User: The target is a cyclophilin-like domain-containing protein from Eubacteriales.

Target sequence, possibly one domain of the protein: MTAKDNTAEDNAAEDDTVEEENMDGKMIVEVGGSRFTATLESNGAVDALVEMMEENPVTIQMSDYSGFEKVGSLGTNLPTSNRQTTTQAGDIVLYQGNQIVMFYGSNSWSYTRLGRIDDLTGWETALGDGDVTVTFSVDE

Starting minibinder: QEEEVEELLEEMYEQVAGNPKKAREFKRLMEIRYELKKLEKKVTDKEAKEYVQMLIYIVDRLLNELVQ

Structure prediction before any mutation:
Amino acid sequence: MTAKDNTAEDNAAEDDTVEEENMDGKMIVEVGGSRFTATLESNGAVDALVEMMEENPVTIQMSDYSGFEKVGSLGTNLPTSNRQTTTQAGDIVLYQGNQIVMFYGSNSWSYTRLGRIDDLTGWETALGDGDVTVTFSVDE
Amino acid sequence: QEEEVEELLEEMYEQVAGNPKKAREFKRLMEIRYELKKLEKKVTDKEAKEYVQMLIYIVDRLLNELVQ
């Protein structure tokens, strides 16, 4: 009976750095002919949204009734982790599992956070004053 | 879930019930909300239903502002 234990080649260590663009935990938001990146939150709503975006970009028709936010239906329900939240420009949140809300001002309400726009340069201008079509994606 | 929202709305009403002007405004917003919920159930067009859902969000936000 021989015991052999050897594993030959083990690990060459690996891993080196690869040049990543920005990508763990980010989402791309396209609106008004402009492209923004957002840092995603860690929660079950984001996990589900990322799965959707991995299949296809998500496009939402959004409206503006309040002058500080754009709101649109996702068309499906995501799990929620609602908390009382005071938002700021660049915040992206989920209301009641099915409404995506993107802020260029502030509101205090119970939301689930989805993410936050990284660089607000041009954000309010890209959103404009009225209805917008926004595309959310995770690649490219 | 709608039942959880209804419970929240009852708690919010209690916050304004002692102020007659706010209580009246709350009641009017609740009447609008009730009609939007009825419309939501009747609408079959996906885009139209999504607009109704967005309007319900706006009414809910106005109710929240009223109790602040």
């Amino acid at each position: 009976m021989t015991a052999k234990d050897n594993t030959a080649e083990d690990n060459a260590a690996e891993d080196d750095t690869v040049e990543e663009e920005n990508m763990d935990g980010k989402m791309i938001v396209e609106v008004g002919g402009s492209r923004f990146t957002a840092t995603l939150e860690s929660n079950g709503a984001v996990d589900a949204l990322v799965e959707m975006m991995e299949e296809n970009p998500v496009t939402i028709q959004m409206s503006d009734y309040s002058g500080f936010e754009k709101v649109g239906s996702l068309g499906t329900n995501l799990p929620t982790s609602n908390r009382q939240t005071t938002t700021q420009a660049g915040d992206i949140v989920l209301y009641q599992g099915n409404q995506i809300v993107m802020f260029y001002g502030s509101n205090s309400w119970s939301y689930t956070r989805l993410g936050r726009i990284d660089d607000l340069t041009g954000w309010e201008t890209a959103l404009g004053d009225g209805d917008v079509t926004v595309t959310f994606s995770v690649d490219e | 879930q709608e039942e959880e929202v209804e419970e929240l709305l009852e708690e919010m009403y209690e916050q304004v019930a002692g102020n007659p002007k706010k209580a009246r405004e709350f009641k009017r917003l609740m009447e609008i909300r009730y009609e939007l919920k009825k419309l939501e159930k009747k609408v079959t067009d996906k885009e139209a239903k999504e607009y109704v859902q967005m309007l319900i969000y706006i009414v809910d936000r106005l109710l929240n502002e009223l109790v602040q």

Advisor: Every structure and binding effect described here is computed, not measured.

User: What happens with Asn64Gly and Glu65Ile in the binder's helix 3?

Advisor: Asn64 hydrogen-bonds to the target's Ser108 backbone and rests against Trp109, while Glu65 grazes target Phe68. The predicted effect is neutral, so the starting sequence remains the working design. Gly64 only brushes Trp109 and Ile65 makes no lasting contact, but the binder shifts and helix 1 gains contacts, which may compensate.

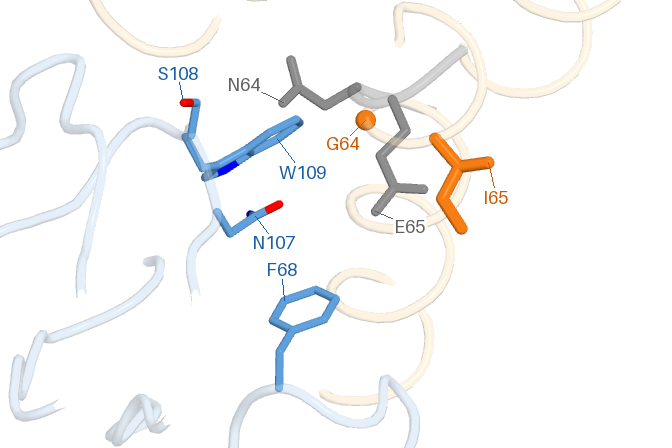
Asn64Gly and Glu65Ile near target Phe68, Ser108 and Trp109, with old side chains gray, new ones orange and target residues blue. These views use one predicted model apiece and draw its polar contacts as dashes; only those that persist from model to model count as bonds in the text.

User: What about Leu55Lys with Asn64Glu?

Advisor: Leu55, also in helix 3, lightly touches target Tyr65, and Asn64 bonds to the target's Ser108 backbone. This design is predicted to bind worse, and has no reliable placement on the target. Since losing Asn64 is tolerated in the previous design, the new charges are plausible causes.

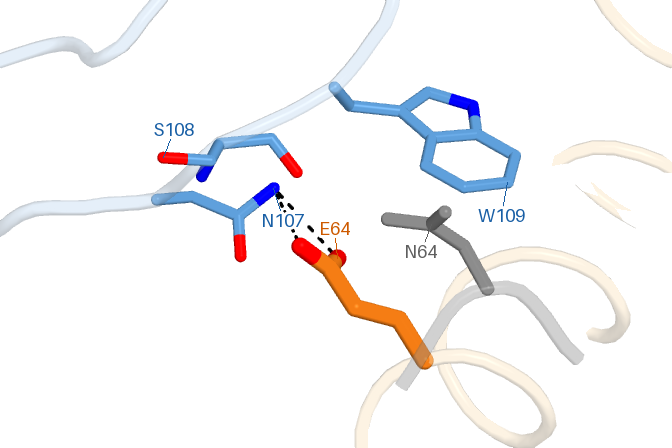
Asn64Glu beside target Asn107, Ser108 and Trp109.

User: And Glu50Ser with Ile58Tyr?

Advisor: These helix 3 residues lie against target Ser73 and Tyr65, respectively. Predicted binding is about the same, and neither change is kept. Tyr58 adds a hydrogen bond to the target's Tyr65 backbone and reaches Val71, while Ser50 nearly loses Ser73, so gain and loss may cancel.

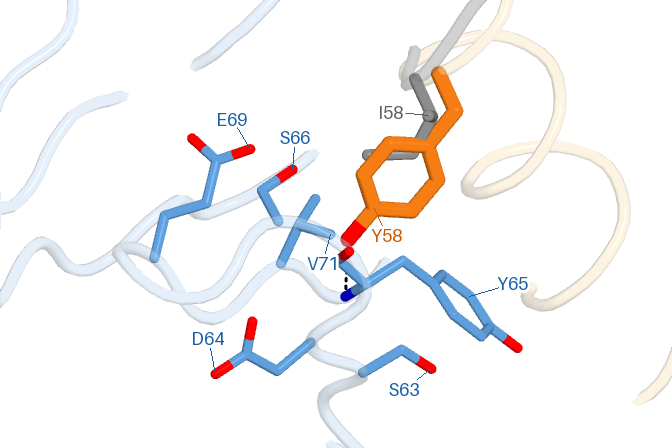
Ile58Tyr with target Tyr65, Glu69 and Val71.

User: How do Leu8Met, Ile58Thr and Arg61His fare?

Advisor: Leu8 in helix 1 touches target Trp109, and Ile58 touches target Tyr65. Arg61 in helix 3 forms a salt bridge with the target's Glu69, bonds to its Ser66, and meets its Phe68 and Asn107. The combination outperforms in silico and becomes the working design. Met8 spans target Gln84, Trp109 and Ser110, and Thr58 retains Tyr65. His61 hydrogen-bonds to Glu69 beside Tyr65 and Phe68. Flexible methionine and a compact ring may fit these surfaces more closely, though no single change can be credited.

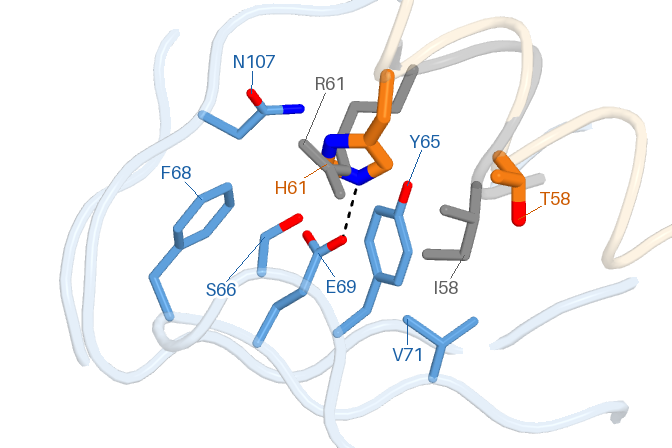
Arg61His and Ile58Thr among target Tyr65, Ser66, Phe68 and Glu69.

User: What do Val5Asp and Tyr57Leu do?

Advisor: Val5 in helix 1 skims target Gln96 and Ser110. Tyr57 in helix 3 hydrogen-bonds to target Glu69 and Tyr111 and sits against Val71, Tyr95 and Val101. The pair is computed to be favorable and is carried forward. Asp5 bonds to target Asn82 and Ser110, while Leu57 nestles among target Tyr65, Val71 and Tyr95, its backbone bonding to Tyr95. Binder Lys37 and Leu63 also gain contacts. Aspartate probably suits its polar neighbors, and leucine may fit the hydrophobic patch more easily.

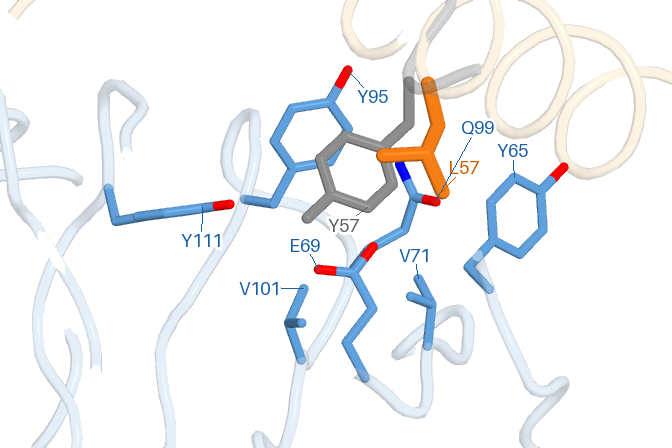
Tyr57Leu facing target Tyr65, Glu69, Val71 and Tyr95.

User: Suppose Glu40Asp is combined with Leu57Tyr and His61Arg?

Advisor: Glu40 in helix 2 just reaches target Asn98, Leu57 occupies the hydrophobic patch, and His61 bonds to target Glu69. The predicted effect is strongly negative. Asp40 loses contact, although Tyr57 regains its hydrogen bond to Glu69 and Arg61 its salt bridge. The contacts alone do not explain the drop, but two larger side chains may crowd this area.

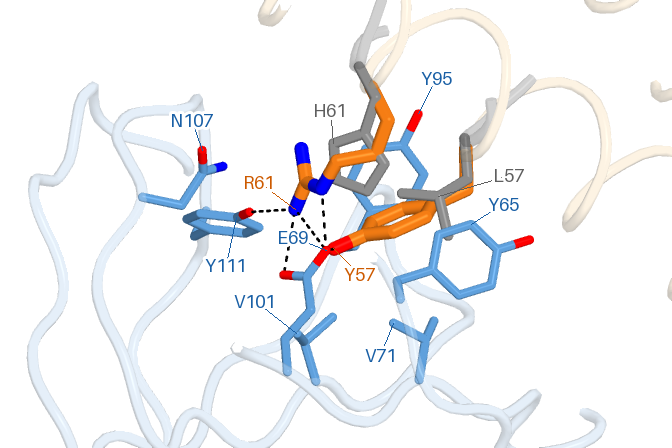
Leu57Tyr and His61Arg around target Tyr65, Glu69, Tyr95 and Tyr111.

User: What of Glu4Gln, Asp5Gly and Met54Leu?

Advisor: In helix 1, Glu4 grazes target Asn82 and Arg83, and Asp5 bonds to target Asn82 and Ser110. Met54 in helix 3 leans on target Tyr65. The design is heavily disfavored by the calculation, with no dependable bound structure. Glycine removes the side chain's hydrogen bonds and may loosen the helix, though the other changes could contribute.

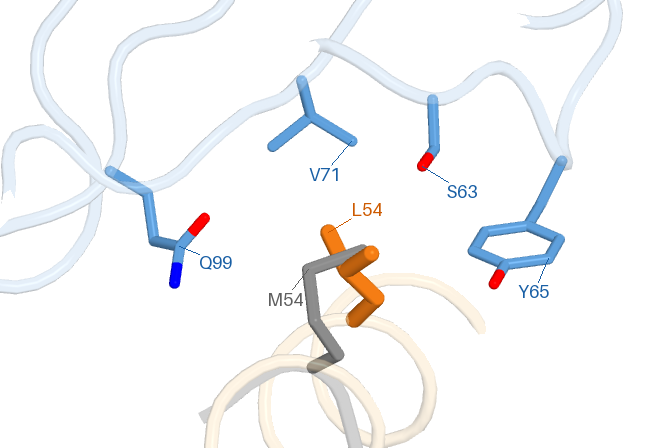
Met54Leu near target Ser63, Tyr65, Val71 and Gln99.

User: And Asp60Trp alone?

Advisor: Asp60 in helix 3 hydrogen-bonds to target Tyr95 and lies against Trp109. With tryptophan there, the design is predicted to bind far worse, and its position on the target is uncertain. The bulky ring probably cannot fit between those aromatic residues or replace the carboxylate's hydrogen bond.

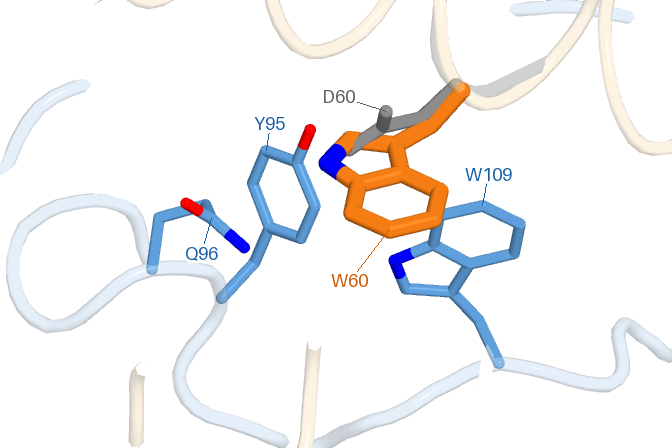
Asp60Trp laid onto the working design's pose, with target Tyr95, Gln96 and Trp109.

User: What does Glu25Ala do?

Advisor: Glu25 in helix 2 has no consistent contact with the target. The predicted effect is positive, and the change joins the working design. Ala25 has no such contact either, so the interface offers no explanation. Alanine's preference for helices might steady the binder's fold.

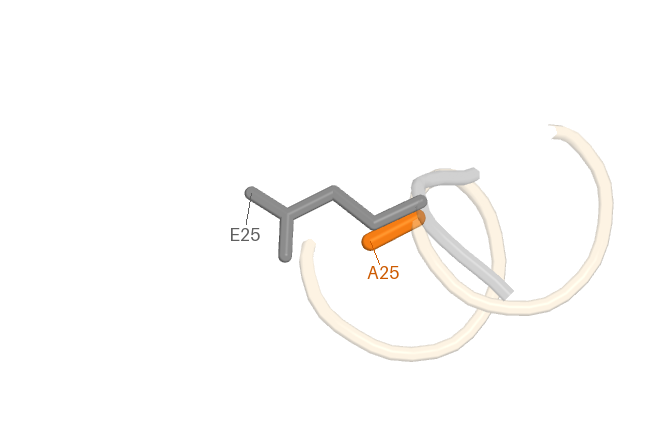
Glu25Ala, with no target residue close enough to draw.

User: How about Glu11Arg, Lys37Met and Leu57Gln?

Advisor: Glu11 in helix 1 brushes target Gln84, Lys37 in helix 2 bonds to target Gln96, and Leu57 covers target Val71 and Tyr95. This set underperforms badly in silico and yields no trustworthy complex. A polar amide on the hydrophobic patch may be costly, as may losing the lysine's hydrogen bond.

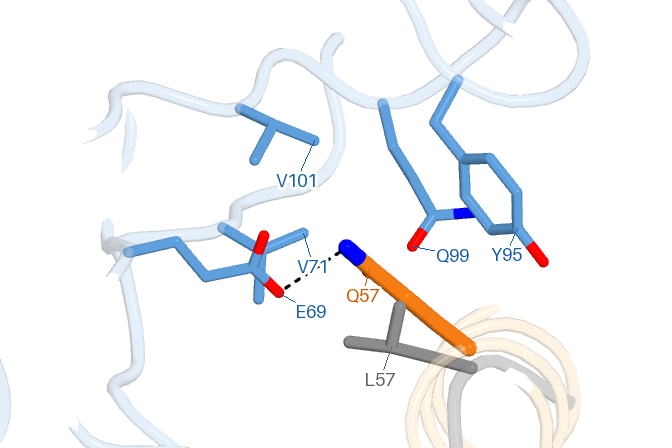
Leu57Gln beside target Val71, Tyr95 and Val101.

User: What follows from Met12Gly, Lys37Ala and Asp60His?

Advisor: Met12 in helix 1 rests on target Trp109, Lys37 bonds to target Gln96, and Asp60 bonds to target Tyr95 and Trp109. The changes are computed to be highly unfavorable, leaving no clear binding mode. All three replace interface side chains, two of them around Trp109, so the damage may be shared.

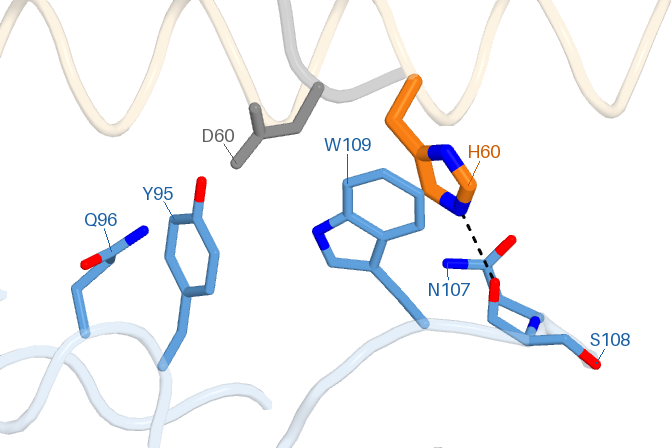
Asp60His with target Tyr95, Gln96 and Trp109.

User: And Met8Leu, Glu40Asn and Gln53Tyr?

Advisor: Met8 spans target Gln84, Trp109 and Ser110, Glu40 here bonds to target Asn98, and Gln53 in helix 3 meets target Gln99. The design is predicted to bind much worse. Leu8 keeps only Ser110 and Asn40 disengages, while Tyr53 spreads over target Ser73, Asn98 and Gln99. Binder Gln1 and Asp5 lose their bonds to target Asn82, suggesting that a looser hold around helix 1 outweighs the added contacts.

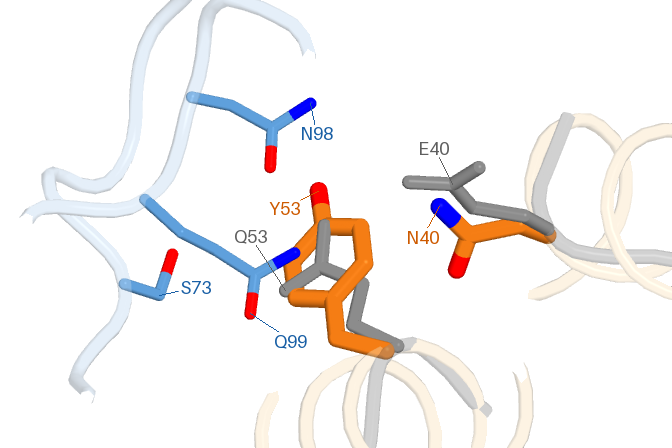
Gln53Tyr and Glu40Asn near target Ser73, Asn98 and Gln99.

User: What happens with Glu2Asp, Lys27Leu and Leu66Val?

Advisor: These sit in helices 1, 2 and 3, respectively, and none steadily touches the target. The trio is favored by the calculation and enters the working design. The new residues also stay off the interface, but binder Gln1 moves from target Thr80 and Ser81 toward Gln96, and binder Glu4 gains a bond to target Asn82. The benefit is presumably indirect.

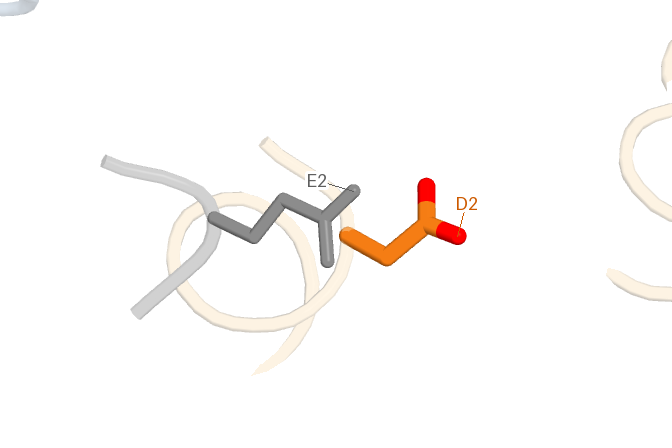
Glu2Asp, with no target residue within drawing range.

User: How do Arg33Lys and Gln53Leu compare?

Advisor: Arg33 in helix 2 skims target Gln96, and Gln53 lies against target Gln99. The predicted effect is negative, so both changes are dropped. Lys33 grazes target Gln96 and Trp109, and Leu53 still meets Gln99, but binder Gln1 and Glu4 lose their bonds to target Asn82. That rearrangement may matter, or leucine may suit its polar neighbor less well.

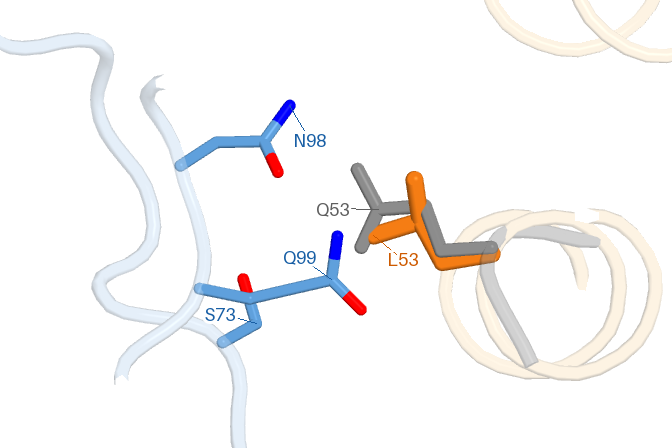
Gln53Leu alongside target Ser73, Asn98 and Gln99.

User: What about Leu63Met?

Advisor: Leu63 in helix 3 touches target Trp109. The calculation shows essentially no difference, and leucine stays. Met63 loses that contact while binder Leu9 picks one up on the same tryptophan, possibly making up for it.

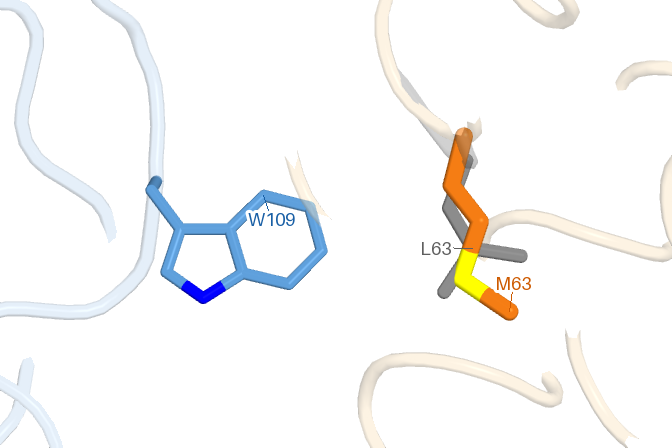
Leu63Met near target Trp109.

User: And Asp5His, Glu40Trp and Asp60Asn?

Advisor: Asp5 now bonds to target Gln96, Glu40 brushes target Asn98, and Asp60 bonds to target Tyr95 beside Trp109. The design underperforms by a wide margin in silico, with no convincing bound arrangement. Losing either aspartate or adding tryptophan's bulk could be responsible.

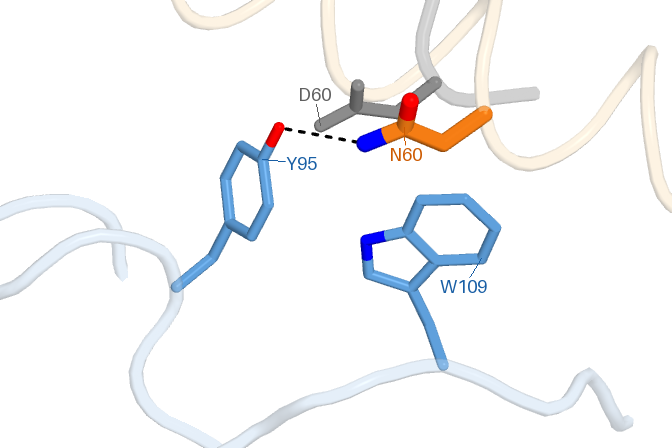
Asp60Asn with target Tyr95 and Trp109.

User: Which design is best overall?

Advisor: The working design carrying Glu2Asp, Val5Asp, Leu8Met, Glu25Ala, Lys27Leu, Tyr57Leu, Ile58Thr, Arg61His and Leu66Val is predicted to bind far better than the start, with a confidently modelled interface.

Its sequence: QDEEDEEMLEEMYEQVAGNPKKARAFLRLMEIRYELKKLEKKVTDKEAKEYVQMLILTVDHLLNEVVQ

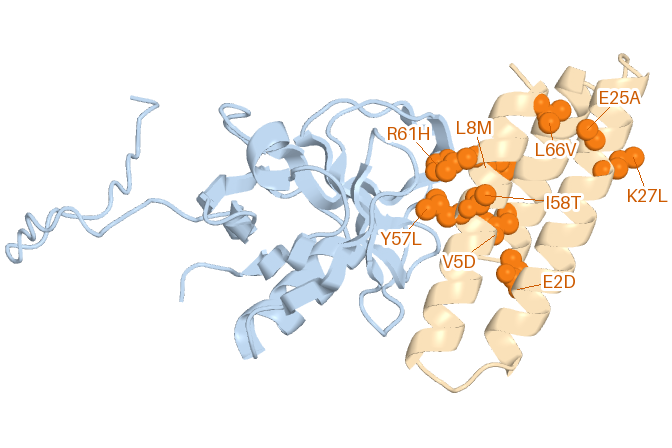
The whole final complex, with the target pale blue, the binder pale orange and side chains that differ from the start as orange spheres.

User: What does this target want from a binder?

Advisor: Along binder helix 3, the predictions favor moderately sized side chains: hydrophobic Leu57 on target Val71 and Tyr95, Met54 on target Tyr65, His61 bonding to target Glu69, and small, acidic Asp60 bonding to Tyr95. They also favor surrounding target Trp109 with the binder's Met8, Met12, Asp60 and Asn64, and meeting target Asn82, Gln96 and Gln99 with polar binder residues at 1, 4, 5, 37 and 53. Positions away from the interface, such as 25, can help too.

The clearest thing to avoid is tryptophan at 60. Designs with tyrosine or glutamine replacing Leu57, glycine in helix 1, or tyrosine or leucine at 53 are also disfavored, although those lessons come from combined changes and are less certain.